# A Helical Minibinder for a Bacterial bAvd-like Domain-Containing Protein

The binder covered two neighboring stretches of helix and loop on its target, a bacterial bAvd-like domain-containing protein. This surface mixed aromatic and aliphatic side chains with polar and charged ones.

Target sequence: MDIQTKTDIIHQKIYDFLLYIYPLLAKYPKFEKFSLQTATRNAILEMLQEVIKWDKTATKSHLYTVDTALQESKELLRLAHDLEYSAMNARHYGESCRKLKEIGVMLGEMIEEVKTRK

Starting binder, 82 residues: GKEELEEKLKVVIRKLKLARKEEKKNGYSEELEAKIDALNEEYNALADQYFEANGAEDNEEAEAKVLKILQALWKKVSKELD

Backbone model:
Amino acid sequence: MDIQTKTDIIHQKIYDFLLYIYPLLAKYPKFEKFSLQTATRNAILEMLQEVIKWDKTATKSHLYTVDTALQESKELLRLAHDLEYSAMNARHYGESCRKLKEIGVMLGEMIEEVKTRK
Amino acid sequence: GKEELEEKLKVVIRKLKLARKEEKKNGYSEELEAKIDALNEEYNALADQYFEANGAEDNEEAEAKVLKILQALWKKVSKELD
Repeated sequence: MDIQTKTDIIHQKIYDFLLYIYPLLAKYPKFEKFSLQTATRNAILEMLQEVIKWDKTATKSHLYTVDTALQESKELLRLAHDLEYSAMNARHYGESCRKLKEIGVMLGEMIEEVKTRK
Repeated sequence: GKEELEEKLKVVIRKLKLARKEEKKNGYSEELEAKIDALNEEYNALADQYFEANGAEDNEEAEAKVLKILQALWKKVSKELD
């Protein structure tokens, strides 16, 4: 599978994850609206923004930024789960982790491929 | 008043925590998820009323203080049910 096909796949997977996660984030308690909720949404949106920039410029730094934003997103979702917010219960957190892992595995392959390029 | 809204907030937080405990014990059901969704909506509606009752809609400093009060209330009630 070539890197353009992988780019198209992770772009779609990130977009689908946003569709999945947006209604869950909206259910966080109001006091998180401008804190954990917004921080989590922004981290996931950064994944989308940076995969688009990678696709348009082929600049490695954007691909690395997708990876960093993915790791941040995982930690912020874990925090909501550990705080026992009902919207991020065991089922939703588990599904979120599975979806992000799919992106992360392919992203890792892409990163290794670009590290060997000039 | 403010004290009445705080009591309503405590009640809905307790209901949310009990529903969460039921989910951990008995697993997922569409009925339980719908119950939790309705409780989350009720909590946020009461939180909006609490903001309005404390004059926080037009004042950033008052808004920040009310958010901290709501977060502390959430933590207090949650700890009581742990």

All structures were computer models, and all effects on binding were predicted from them rather than measured. Each design was built from and compared with the template, the best design up to that point.

## Design 1: N44W

Asn44, in the binder's second helix, hydrogen-bonded to the backbone of target Lys30. With tryptophan there, the design scored far below the template and could not be placed reliably on the target. The bulky ring probably could not reproduce the small amide's close approach to the backbone.

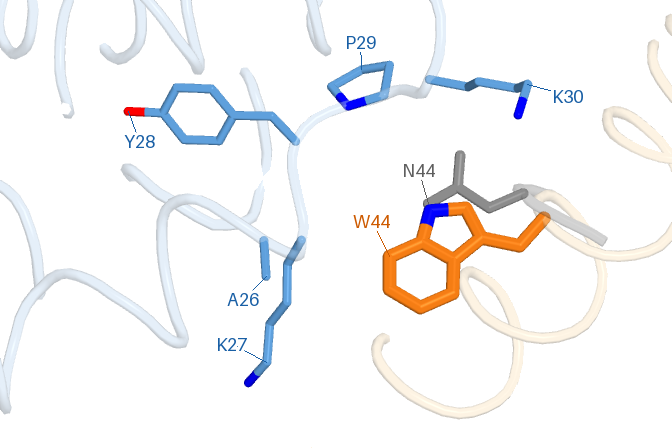
N44W overlaid on the template's pose near target Ala26 through Lys30, with the old side chain gray, the new one orange and target residues blue. Only one of the repeated predictions is pictured each time, with dashes for its possible hydrogen bonds; only those that persist from model to model count as bonds in the text.

## Design 2: Q71D

Aspartate replaced the binder's third-helix Gln71, which lay against target Phe31. The edit was predicted to be strongly deleterious, and the binding geometry became uncertain. A shorter, charged side chain was likely a poor cover for an aromatic ring.

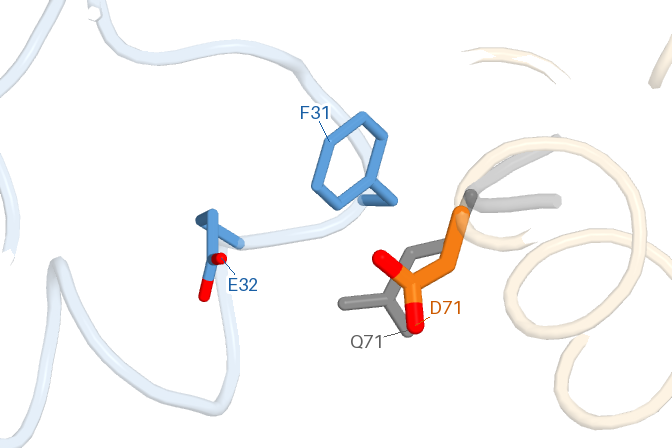
Q71D beside target Phe31 and Glu32.

## Design 3: W74Y

Binder Trp74, also in the third helix, contacted target Pro29, Phe31 and Tyr85. The tyrosine variant underperformed in silico and gave no dependable complex. Although still aromatic, its single ring presumably spanned less of this hydrophobic patch.

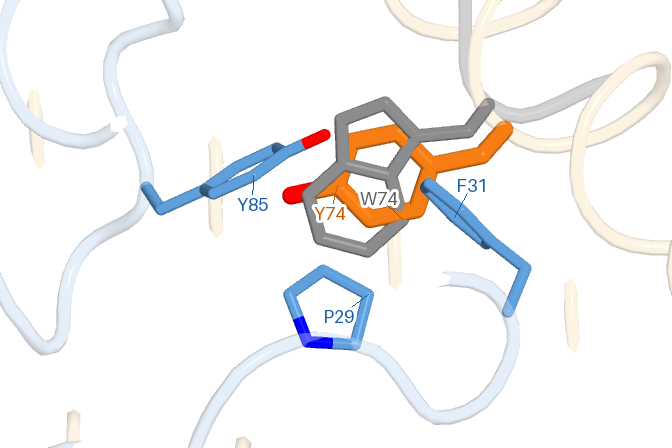
W74Y with target Pro29, Phe31 and Tyr85.

## Design 4: W74A

Alanine left only a methyl group where binder Trp74 had met those three target rings. This design was far inferior by the score. Its placement was unresolved, but a greater penalty than tyrosine's suggested a need for broad nonpolar coverage.

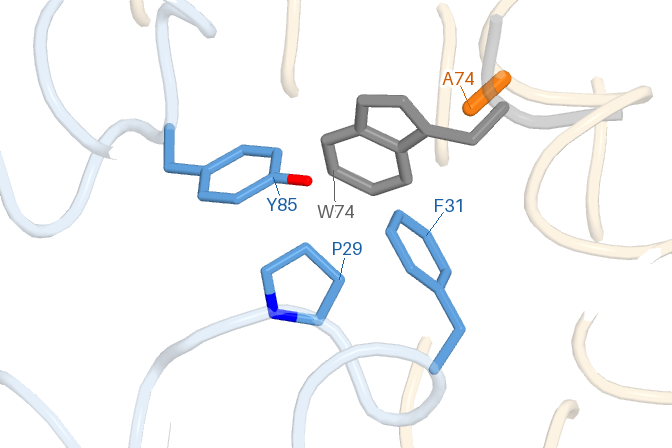
W74A laid onto the template's pose near target Pro29, Phe31 and Tyr85.

## Design 5: E23R

In the binder's first helix, Glu23 touched and hydrogen-bonded to target Asn89. Arginine made the design much less likely to bind, by the model. No trustworthy arrangement emerged; losing a hydrogen-bond acceptor and adding positive charge to a lysine-rich helix may both have contributed.

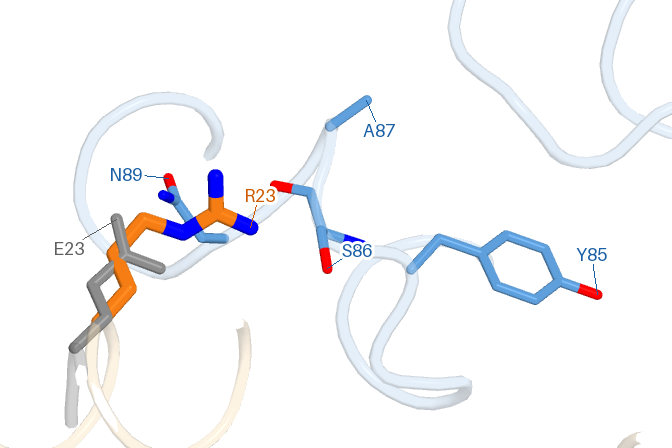
E23R superimposed on the template's pose near target Tyr85, Ser86, Ala87 and Asn89.

## Design 6: K24W

The adjacent binder residue, Lys24, formed a salt bridge with target Glu84. With tryptophan in its place, the design greatly underperformed in silico and had no well-defined orientation. The neutral indole could not pair charges and may also have crowded the site.

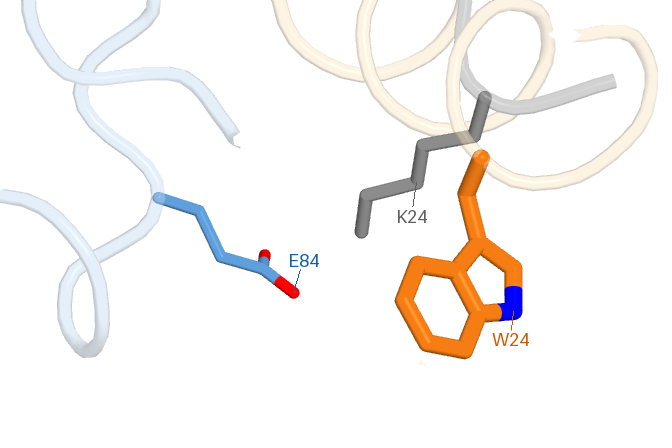
K24W beside target Glu84.

## Design 7: Y28A

Tyr28, in a binder loop, rested against target Arg91. Trimming it to alanine was predicted to be roughly neutral, and the template was retained. Alanine made no consistent target contact, implying that the ring had contributed little.

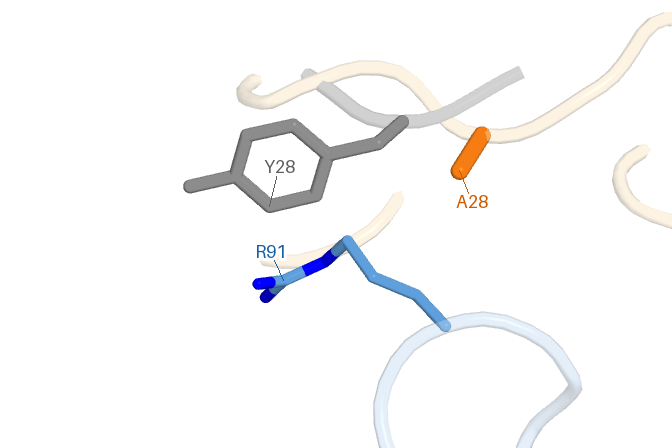
Y28A near target Arg91.

## Design 8: K75F

Phenylalanine replaced binder Lys75, a third-helix residue without a lasting target contact. The design scored far above the template and took its place. The new ring nestled against target Phe31, Leu83 and Tyr85, probably extending the hydrophobic surface already buried by binder Trp74.

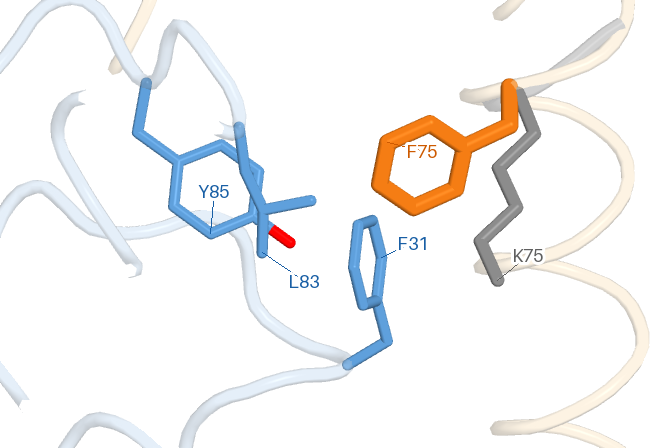
K75F with target Phe31, Leu83 and Tyr85.

## Design 9: K24L

On the K75F template, leucine replaced binder Lys24, a salt-bridge partner of target Glu84. The result was inferior by the score. Leucine found no steady partner, binder Arg20 lost contact with target Asn89, and binder Asp82 sat near the like-charged target Glu84. Both Lys24 substitutions thus pointed to a useful positive charge.

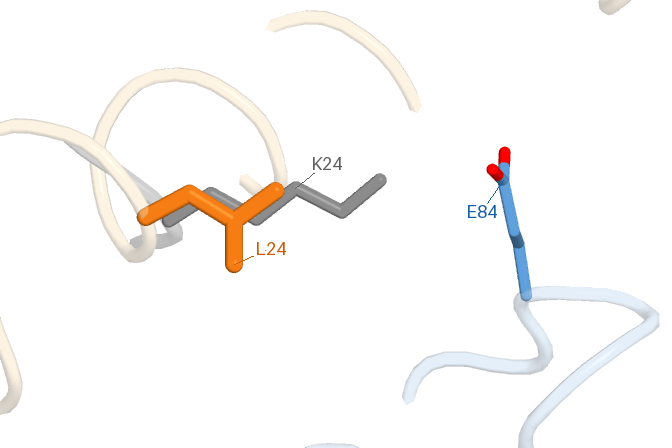
K24L beside target Glu84.

## Design 10: A47R

Binder Ala47, in the second helix, sat against target Lys30. Arginine here was predicted to be highly deleterious, leaving no reliable model of the complex. Its length and charge plausibly crowded and repelled the target lysine.

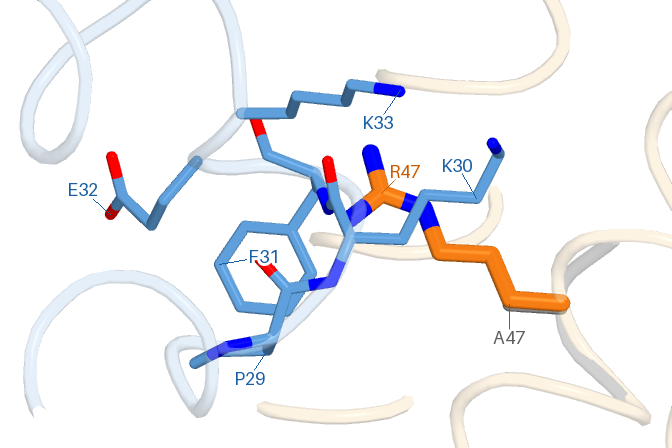
A47R overlaid on the template's pose near target Pro29 through Lys33.

## Design 11: L70F

Leu70, in the binder's third helix, touched target Phe31 in this template. The phenylalanine variant scored far below it, and its position on the target was uncertain. A rigid ring may not have fitted the space that suited leucine.

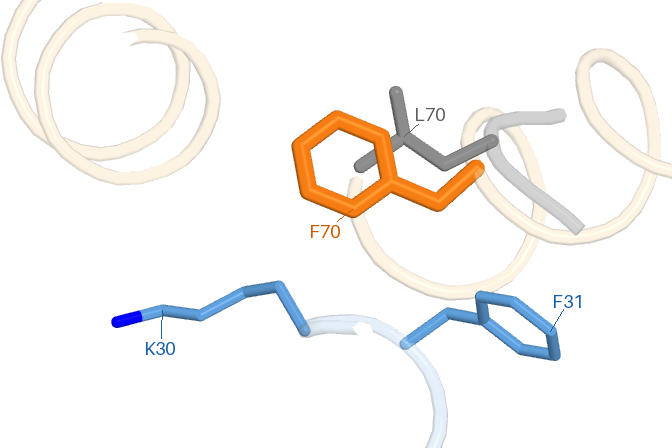
L70F with target Lys30 and Phe31.

## Design 12: L70W

Tryptophan put a larger ring where binder Leu70 had met target Phe31. By the model, binding became far less likely. Contacts again could not be assigned, though the result was consistent with limited room.

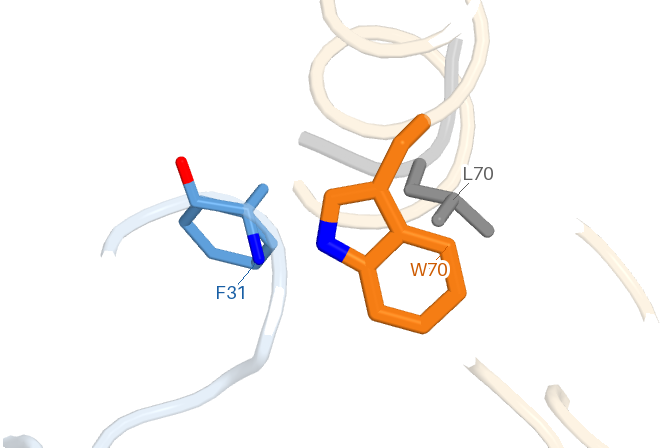
L70W laid onto the template's pose beside target Phe31.

## Design 13: E33L

Binder Glu33, in the second helix, formed a salt bridge with target Arg91. Changing it to leucine was predicted to be deleterious. Leucine still touched that arginine, which now paired with binder Glu30, and binder Ile36 settled against target Ser86. However, target Asn89 lost its packing with binder Arg20 and its hydrogen bond with binder Glu23. The new contacts apparently did not repay the losses.

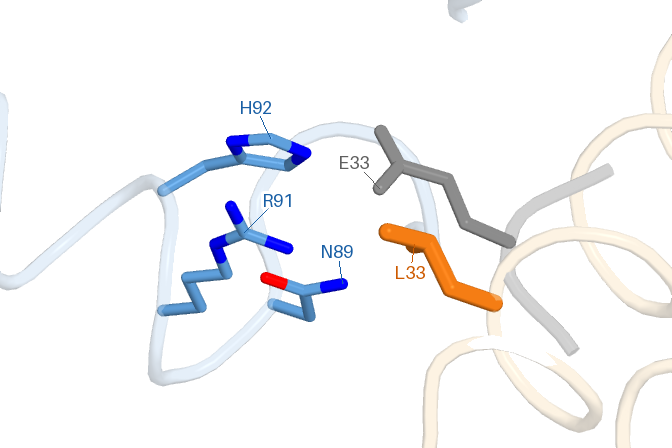
E33L with target Asn89, Arg91 and His92.

## Design 14: L70M

Flexible methionine replaced binder Leu70 next to target Phe31. The design underperformed in silico. Methionine leaned on target Lys30 instead, and binder Asp48 lost its packing against that lysine. Together with the aromatic variants, this suggested that leucine's shape mattered beyond its hydrophobicity.

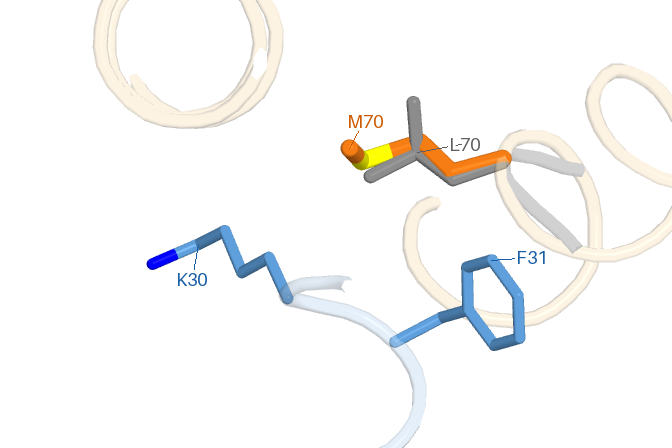
L70M near target Lys30 and Phe31.

## Design 15: N44D

Binder Asn44, hydrogen-bonded to the backbone of target Lys30, became the similarly sized aspartate. This design scored below the template. Aspartate only grazed the lysine, and binder Asp48 no longer packed against it. A carboxylate cannot donate a hydrogen bond, so the position seemed to need amide chemistry as well as small size.

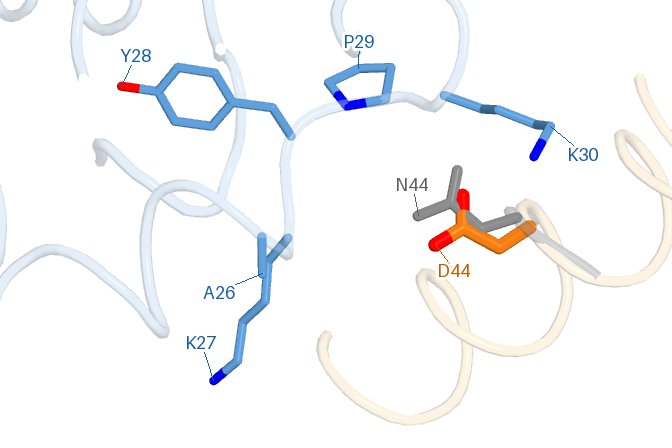
N44D alongside target Ala26 through Lys30.

## Design 16: I36A

Ile36, in the binder's second helix, only brushed target Ser86. The alanine variant outperformed the template in silico, and K75F/I36A was carried forward. Alanine's own contact remained marginal, but hydrogen bonds appeared between binder Glu33 and target His92, and between binder Asn40 and target Ser86. Less bulk perhaps let these polar neighbors engage, outweighing the approach of binder Asp82 to target Glu84.

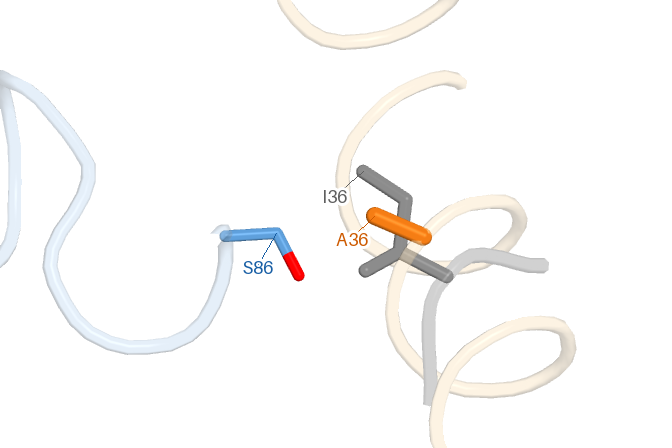
I36A beside target Ser86.

## Design 17: A47R

Arginine again replaced binder Ala47 against target Lys30, now on the K75F/I36A template. The design was far inferior by the score and lacked a credible placement. Any crowding or repulsion had apparently survived the change of template.

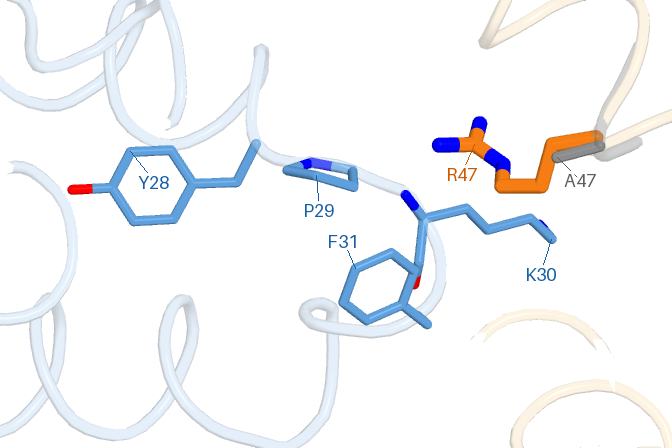
A47R superimposed on the template's pose near target Tyr28 through Phe31.

## Design 18: W74V

Valine replaced binder Trp74 over target Pro29, Phe31 and Tyr85. The model judged this design much less likely to bind and found no clear binding mode. Like alanine, valine was hydrophobic but probably too small to bridge the patch.

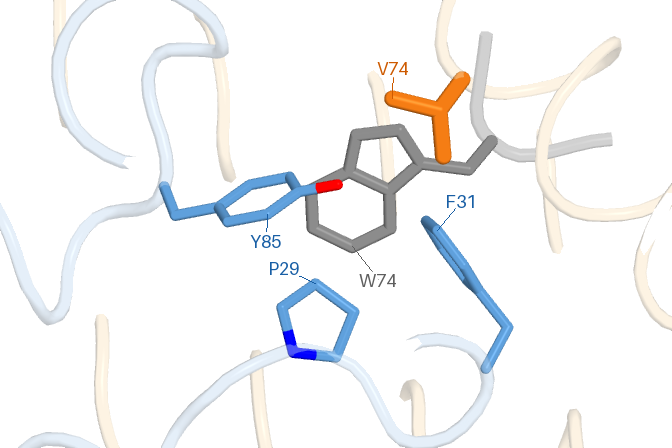
W74V with target Pro29, Phe31 and Tyr85.

## Design 19: F51L

Binder Phe51, late in the second helix, lay against target Lys30. Leucine was predicted to be beneficial and was kept. It preserved that contact, while binder Arg20 gained a salt bridge with target Glu84 and binder Asn40 hydrogen-bonded to the backbone of target Lys27. Binder Glu33 switched its hydrogen bond from target His92 to Asn89, which binder Glu23 released. The smaller side chain may have let the binder reseat, since the local contact alone did not explain the gain.

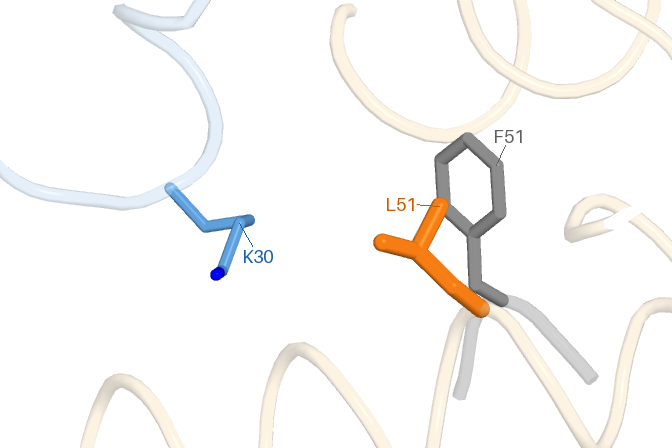
F51L beside target Lys30.

## What the target wanted from a binder

The best design, K75F/I36A/F51L, scored far above the start and had a confidently predicted interface.

Final sequence: GKEELEEKLKVVIRKLKLARKEEKKNGYSEELEAKADALNEEYNALADQYLEANGAEDNEEAEAKVLKILQALWFKVSKELD

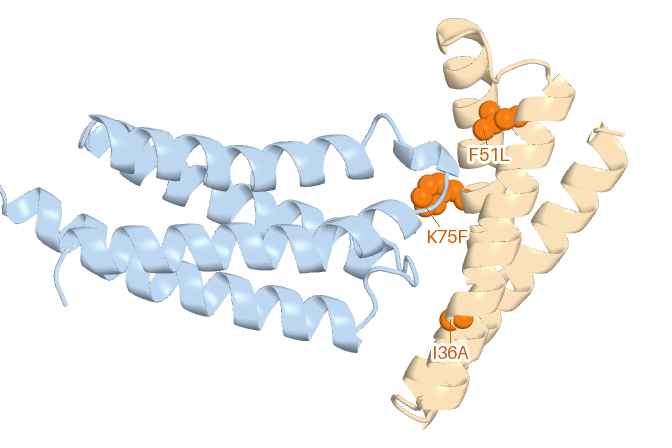
The final complex, with the target pale blue, the binder pale orange and the K75F/I36A/F51L side chains as orange spheres.

The predictions favored broad coverage of target Pro29, Phe31, Leu83 and Tyr85 by binder Trp74 and Phe75, supported by Leu70 and Gln71. Near target Lys30, they favored a backbone-binding amide at binder position 44, a small residue at 47 and leucine over phenylalanine at 51. They also preferred complementary charges, with binder Lys24 facing target Glu84 and binder Glu33 facing target Arg91, along with little bulk at binder position 36.

The binder edits to avoid, by the model, were shrinking Trp74, introducing large rings at 24, 44 or 70, placing arginine at 23 or 47 or aspartate at 44 or 71, and trading either of those salt bridges for a hydrophobic side chain.